A nanobody against a DUF3108 domain-containing protein

The surface this nanobody covers on its target, a DUF3108 domain-containing protein from Gemmatimonadetes, consists mostly of β-strands and their adjoining loops. Nonpolar side chains lie there among polar and charged ones, including several arginines. All structures and binding outcomes described here are computed predictions rather than measurements.

Target sequence: MRLLGALLLSPLLAGLPAPPPLSAQELDAGHLYLREAGRRVGTERFRVWRTGSTVNAAASVEMVQRTAWLVRLQMDPDLLPVKYEIREGVSAIVSGERFPDRVRFHFATPEGERWKHYPVQDAAAILERGVAHHYLVLVRALRAAPDGRLRAILPLDNRTVTVRLAARTEESVSLGEESVDATRYDVEMEGARHRVWLDADDRLLRVLDAEGREALRAPAGS

Starting nanobody: EVQLVESGGGLVQPGGSLRLSCAASGRTFSLEVMAWFRQAPGQEREFVAGITLAISYTLYADSVRGRFTNSRDNSKNTLYLQMNSLRAEDTAVYYCAAGTFRFGSGTLRAENYDYWGQGTLVTVSS

Computed backbone of the complex, before any changes:
């Protein structure tokens, strides 16, 4: 009879080396040029990584005429949101936290504080318009969903939506002088399509949202 | 296990500049933030500046914003603090700290940092 957990580990603890420390596995990291209406409006530097059973995403989102955002999202192994934060410097302007029955958001504005709760069945993903690496996480979650659908919270838009993987197409993306093979994922929400291009390693190449906002991966070394 | 070693402290006149360095070694792969704290005699340690290691996003206390700049040499695991327009009230022992990046205001609290250097003295005096 084998034991599960600590009790089964008697012979393992006595005869085995200590387990190695957890290390981070990078899923993607990059620098994106952000454009609106054909004009360069900012950059997004991001990293998505796994440490043990935790998946983390972080980005610096730097837009003209706005204090740069630090955007953080912590997820479980199934990519369900656990903690969320947008900061302007040391000030958290949006905070989110998952509880067994709900996800609670706190918003700090110049006009005061606000709270919003969403039931957990609406909280399979978090998405902000203008935060491009969120689409990378969203596509990964949609591909794992049995029917290609999930419920997402849009915290700054103060609502939830159903998101659907509507199409998958192989095509090339131009990155400066290079042409890179990609899979384009068409993600539908609110009757509009958003396009996400990933390479063969699931690295984020391009996002084009339904309103014409674009994020395009900068060449390595930029 | 992480070791942090600060350098670059010294005596400088008001209005002068110094650059502090913090070299990190050991098992640094689990670190998410590095920060500078300072402690003047009779005072608690206070947050000065920090940087997130995944994306190099910088955080500054209001008292140093615009005068101090964090930067990092990714290839050397070294954090720098460029201190310009120094004032007498900047006199303190400066400590490098590292750990996990806390949500909310926890990043500003010294008790939430796992690793500390020995400190380097900065004296701003005529």
């Amino acid at each position: 009879m084998r034991l599960l957990g600590a009790l089964l580990l008697s012979p393992l603890l006595a005869g085995l080396p200590a387990p190695p420390p957890l290390s981070a596995q990078e899923l993607d990291a990059g620098h994106l040029y952000l454009r609106e209406a054909g004009r360069r409006v900012g950059t997004e530097r991001f990293r998505v990584w796994r440490t043990g059973s935790t998946v983390n995403a972080a980005a610096s989102v730097e837009m003209v005429q706005r204090t740069a955002w630090l955007v953080r999202l912590q997820m479980d192994p199934d990519l369900l949101p656990v903690k969320y934060e947008i900061r302007e410097g040391v000030s958290a302007i949006v905070s989110g936290e998952r509880f067994p029955d709900r996800v609670r958001f706190h918003f700090a504005t110049p006009e005061g504080e606000r709270w919003k709760h969403y039931p957990v069945q609406d909280a399979a993903a978090i998405l902000e318009r203008g935060v491009a690496h969120h689409y990378l996480v969203l596509v990964r979650a949609l591909r794992a969903a049995p029917d290609g659908r999930l419920r997402a919270i849009l915290p700054l838009d103060n609502r939830t939506v159903t998101v659907r993987l509507a199409a998958r197409t192989e095509e090339s993306v131009s990155l400066g002088e290079e042409s890179v093979d990609a899979t384009r994922y068409d993600v539908e929400m609110e009757g509009a399509r958003h396009r996400v291009w990933l390479d063969a390693d699931d690295r984020l190449l391009r996002v084009l949202d339904a309103e014409g906002r674009e994020a395009l991966r900068a060449p390595a070394g930029s | 296990e992480v070791q942090l070693v600060e350098s670059g402290g010294g005596l400088v006149q008001p209005g002068g500049s110094l650059r502090l360095s913090c070299a990190a070694s050991g098992r640094t792969f689990s670190l998410e933030v590095m920060a500078w704290f300072r402690q003047a005699p009779g005072q608690e340690r206070e947050f000065v500046a920090g940087i997130t290691l995944a994306i190099s996003y910088t955080l500054y206390a209001d008292s140093v914003r615009g005068r101090f700049t964090n930067s990092r040499d990714n290839s050397k695991n070294t954090l720098y603090l460029q201190m310009n327009s120094l004032r007498a009230e900047d006199t303190a022992v400066y400590y490098c700290a590292a750990g996990t990046f806390r949500f909310g205001s926890g990043t500003l609290r010294a008790e939430n940092y796992d690793y500390w250097g020995q400190g380097t003295l900065v004296t701003v005096s005529s």

Residues are numbered sequentially along each chain, not by an antibody scheme. In the binder's CDR2 loop, Ile55 and Tyr57 lie around target Ser60 and Leu70. In CDR3, Phe101 and Phe103 meet target Arg72. Each trial modifies the parent sequence, meaning the best design so far, and is compared with it.

Trial 1. With Tyr57His, predicted association deteriorates sharply. The parent's tyrosine rests against target Ser60, Ala68, Trp69, Leu70 and Gly89, and hydrogen-bonds to the backbone of Ala68 and Gly89. The shorter histidine may not span this site in the present setting, but the variant has no reliable pose to confirm that.

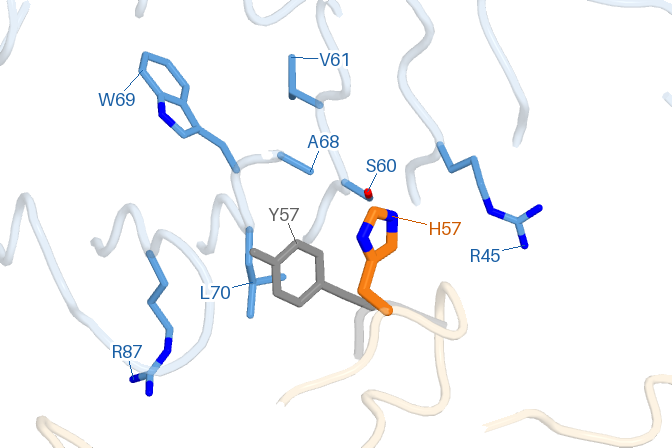
Tyr57His laid onto the parent's pose near target Ser60, Ala68 and Leu70, with the old side chain gray, the new one orange and target residues blue. Dashes in these pictures mark polar contacts in a single prediction; the description keeps to bonds found in a majority of the models.

Trial 2. The binder receives Arg27Lys, Tyr57Ser and Leu59Ile, and modelled binding declines steeply. In the parent, Arg27 only grazes target Pro21, while Leu59 covers target Gly89 and Val90. The variant cannot be placed with confidence. Loss of the ring at 57 is a plausible cause, though it is not tested alone.

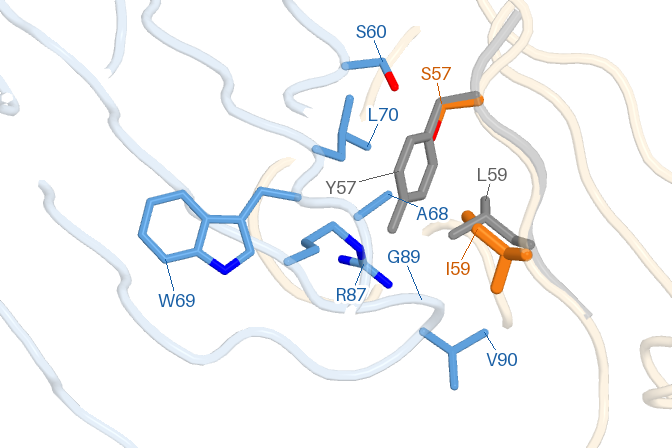
Tyr57Ser and Leu59Ile laid onto the parent's pose, beside target Leu70, Gly89 and Val90.

Trial 3. The variant carrying Ile55Tyr and Arg102Gln is predicted to associate far less readily than the parent sequence. Ile55 normally nestles among target Arg45, Phe46, Ala58, Ala59, Ser60 and Leu70, whereas Arg102 hardly engages. Tyrosine may be too bulky for that niche, although no dependable pose emerges and either substitution could contribute.

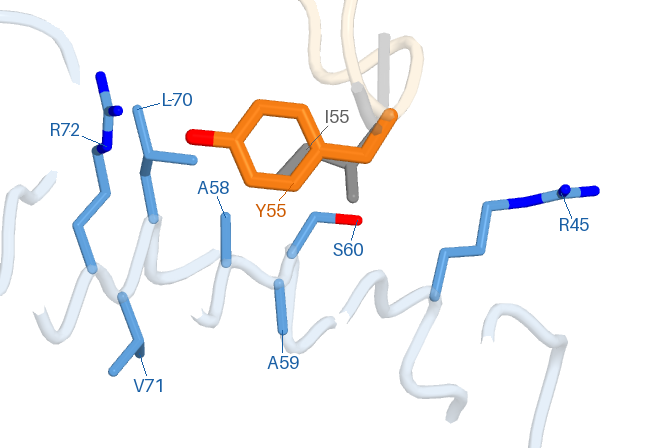
Ile55Tyr among target Arg45, Ala58, Ser60 and Leu70.

Trial 4. With Phe29Trp and Leu59Ile, computed association deteriorates greatly. Either ring at binder position 29 only skims the target. Ile59 keeps target Val90 but loses Gly89, as does binder Tyr57, and Phe101 loses its backbone hydrogen bond to target Arg72. The disturbance thus spreads beyond the substituted positions, and the starting design remains the parent.

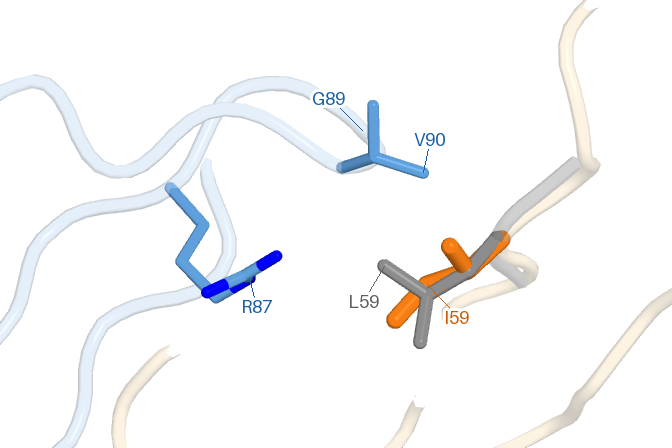
Leu59Ile beside target Arg87, Gly89 and Val90.

Trial 5. The binder receives Thr52Ile and Thr107Phe, and predicted binding improves. Neither threonine made much contact. Ile52 now presses against target Leu70, and Phe107 against target Arg87 and Val90, while binder Leu108 leaves Val90. Added nonpolar burial probably explains the gain, though the share of each substitution is unknown. Both are carried forward.

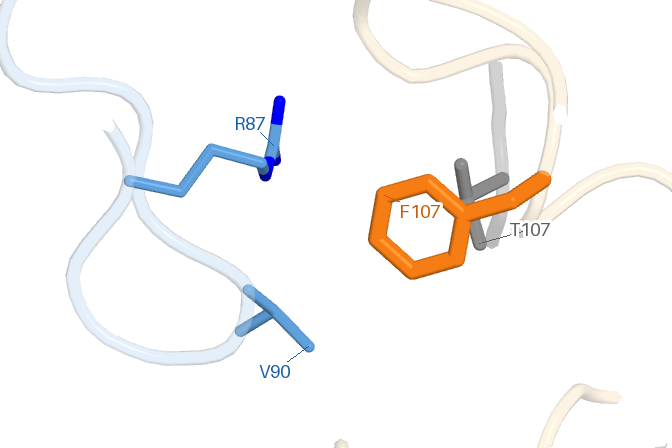
Thr107Phe beside target Arg87 and Val90.

Trial 6. With Arg27Ser and Tyr57Arg, modelled association falls sharply. Arg27 is peripheral, so suspicion rests on exchanging the well-seated tyrosine ring for a flexible, charged chain. Without a trustworthy pose, the new contacts are unknown.

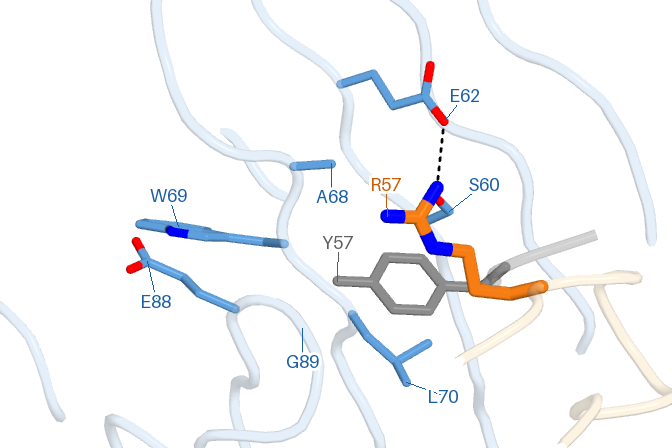
Tyr57Arg near target Ser60, Glu62 and Leu70.

Trial 7. The binder receives Ile52Leu, Tyr57Trp and Phe103Asn, and the predicted outcome is a large decline. Two side chains touching target Leu70 change shape, and the ring lying across target Arg72, Gln74, Lys83, Tyr84 and Glu85 is removed. No convincing pose results, and any of the three could be responsible.

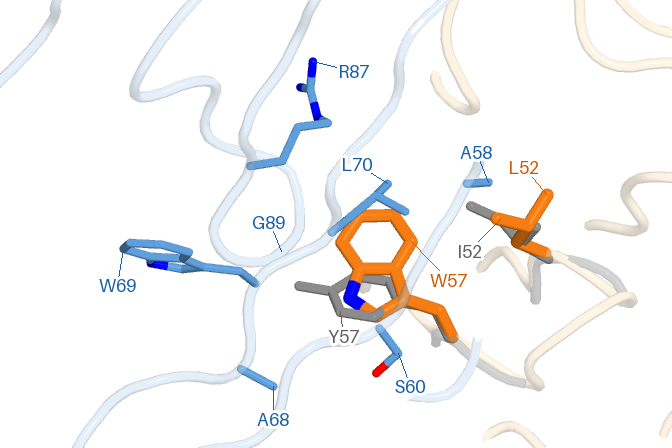
Tyr57Trp and Ile52Leu laid onto the parent's pose, near target Ser60, Trp69 and Leu70.

Trial 8. The variant carrying Tyr57His, Phe101Leu and Phe103Trp is expected to associate more readily than the parent sequence. His57 gives up the tyrosine's bonds to the target backbone but hydrogen-bonds to target Ser60. Leu101 still touches target Arg72, losing its hydrogen bond there and its contact with Leu70, while Trp103 extends to target Leu73. Binder Leu108 regains target Val90 as Leu59 withdraws. Histidine alone fared badly in trial 1, so its effect appears to depend on the surrounding binder sequence. All three substitutions are carried forward.

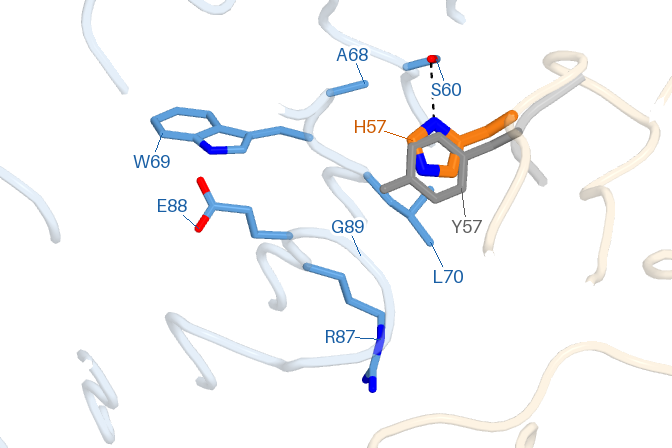
Tyr57His among target Ser60, Ala68, Trp69 and Leu70.

Trial 9. With Ser105Asp, predicted association improves. Serine merely brushed target Arg87, whereas aspartate forms a salt bridge with it. As this is the only substitution, the pairing of opposite charges is the likely cause. Asp105 joins the parent sequence.

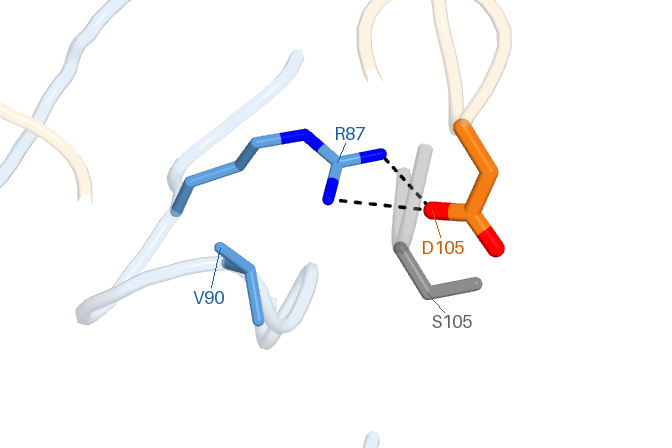
Ser105Asp beside target Arg87 and Val90.

Trial 10. The binder receives Arg27Pro, Leu59Thr and Gly104Pro, with little change in computed binding. Pro27 makes no lasting contact, and Thr59 settles against target Gly89 and Val90. Pro104, which has no amide hydrogen, loses glycine's backbone hydrogen bonds to target Glu85 and Arg87. Binder Asp105 nears the like-charged Glu85, and Phe107 trades target Val90 for Leu70. Gains and losses may cancel, and the parent is retained.

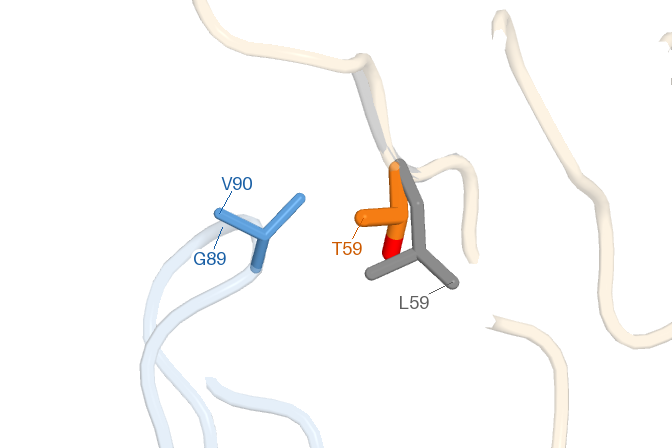
Leu59Thr beside target Gly89 and Val90.

Trial 11. The Ser56Ala variant is predicted to associate about as readily as the parent sequence. Serine lies against target Arg45 and makes a backbone hydrogen bond to it, while alanine scarcely reaches it. That contact seems dispensable on its own, but serine stays.

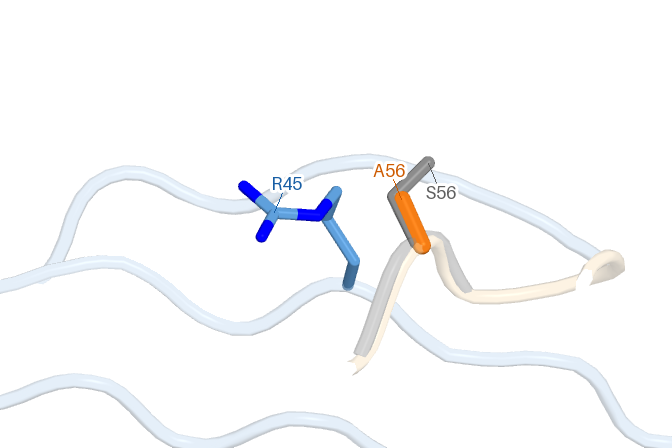
Ser56Ala beside target Arg45.

Trial 12. With His57Phe, modelled association weakens. Phenylalanine exchanges contact with target Trp69 for Glu62 and cannot hydrogen-bond to Ser60. Binder Ile55 and Ser56 also lose their backbone bonds to target Arg45. New packing by binder Ala54 and Leu59 apparently fails to compensate for these polar losses.

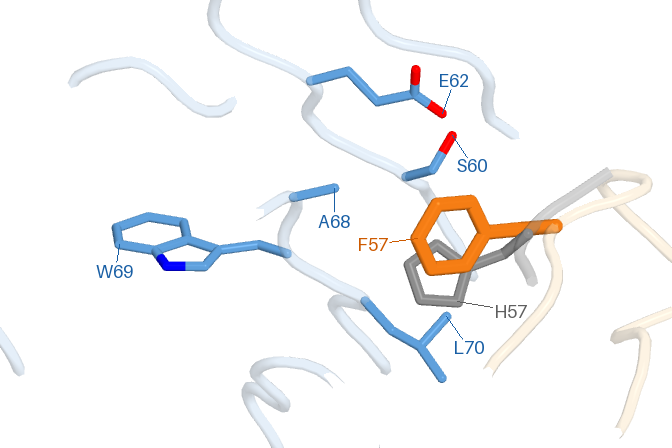
His57Phe among target Ser60, Glu62, Ala68 and Leu70.

Trial 13. The binder receives Trp103Phe and Asp105Ser, and predicted binding declines. These reversions remove the contact with target Leu73 and the salt bridge to target Arg87. Trial 9 suggests that losing the bridge could suffice, so the tryptophan's own value remains uncertain.

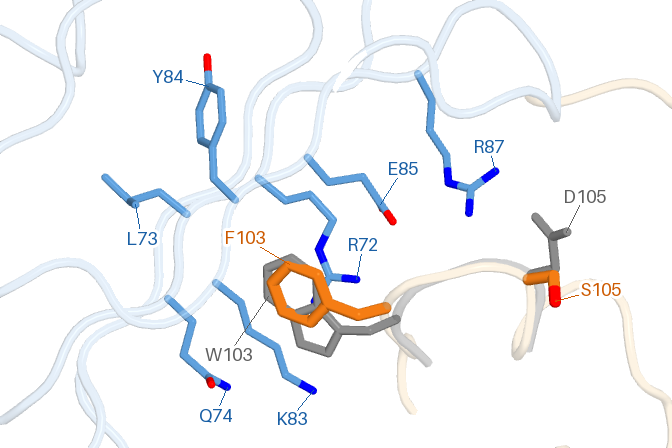
Trp103Phe and Asp105Ser near target Arg72, Leu73, Glu85 and Arg87.

Trial 14. The variant carrying Ala54Val and His57Arg is expected to associate far less readily than the parent sequence. Valine keeps alanine's contact with target Arg47, but arginine only grazes target Ser60, Glu62 and Ala68. The pose shifts, and binder Ile55 and Ser56 lose contacts with target Arg45. As in trial 6, arginine at 57 is the likelier cause, though it is not isolated.

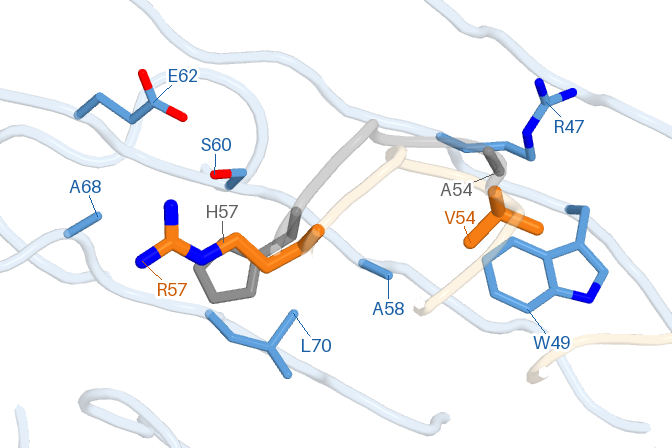
His57Arg and Ala54Val near target Arg47, Ser60, Glu62 and Ala68.

Trial 15. With Ser56Thr, predicted association holds about level. Threonine keeps the backbone hydrogen bond to target Arg45 but not the packing. Together with trial 11, this suggests some freedom among small side chains here. The parent sequence is unchanged.

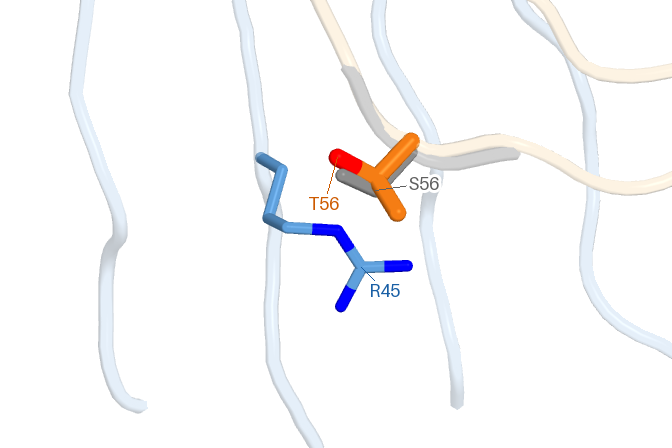
Ser56Thr beside target Arg45.

The best design overall comes from trial 9 and carries Thr52Ile, Tyr57His, Phe101Leu, Phe103Trp, Ser105Asp and Thr107Phe. It is predicted to bind far better than the starting nanobody, through a confidently modelled interface.

Final nanobody: EVQLVESGGGLVQPGGSLRLSCAASGRTFSLEVMAWFRQAPGQEREFVAGIILAISHTLYADSVRGRFTNSRDNSKNTLYLQMNSLRAEDTAVYYCAAGTLRWGDGFLRAENYDYWGQGTLVTVSS

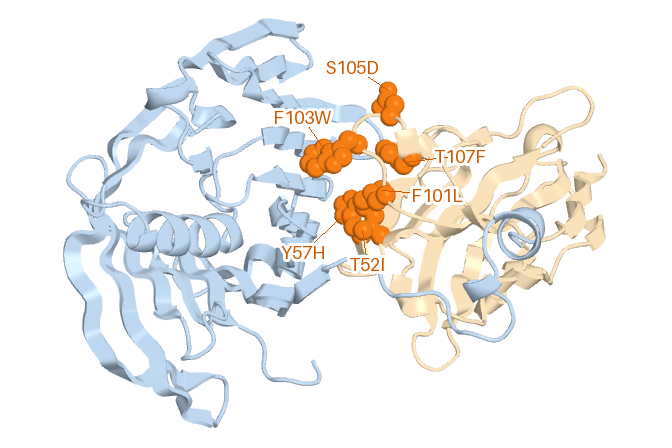
The whole final complex, with the target pale blue, the binder pale orange and side chains that differ from the start as orange spheres.

The predictions favor a binder that engages this surface through both CDR2 and CDR3. In CDR2, they favor aliphatic side chains at 52, against target Leu70, and at 55, beside target Phe46 and Ala58. Position 57 does best with a ring that can hydrogen-bond: tyrosine in the starting context, histidine in the final one. In CDR3, they favor Leu101 and aromatic Trp103 around target Arg72, and Phe107 over target Arg87 and Val90, although these were tested only in combinations. The clearest single preference is for a negative charge at binder position 105, opposite target Arg87. Binder position 56 tolerates alanine or threonine. The predictions discourage phenylalanine at 57 and, less certainly because other substitutions came with them, serine, arginine or tryptophan at 57, tyrosine at 55, isoleucine at 59 and asparagine at 103.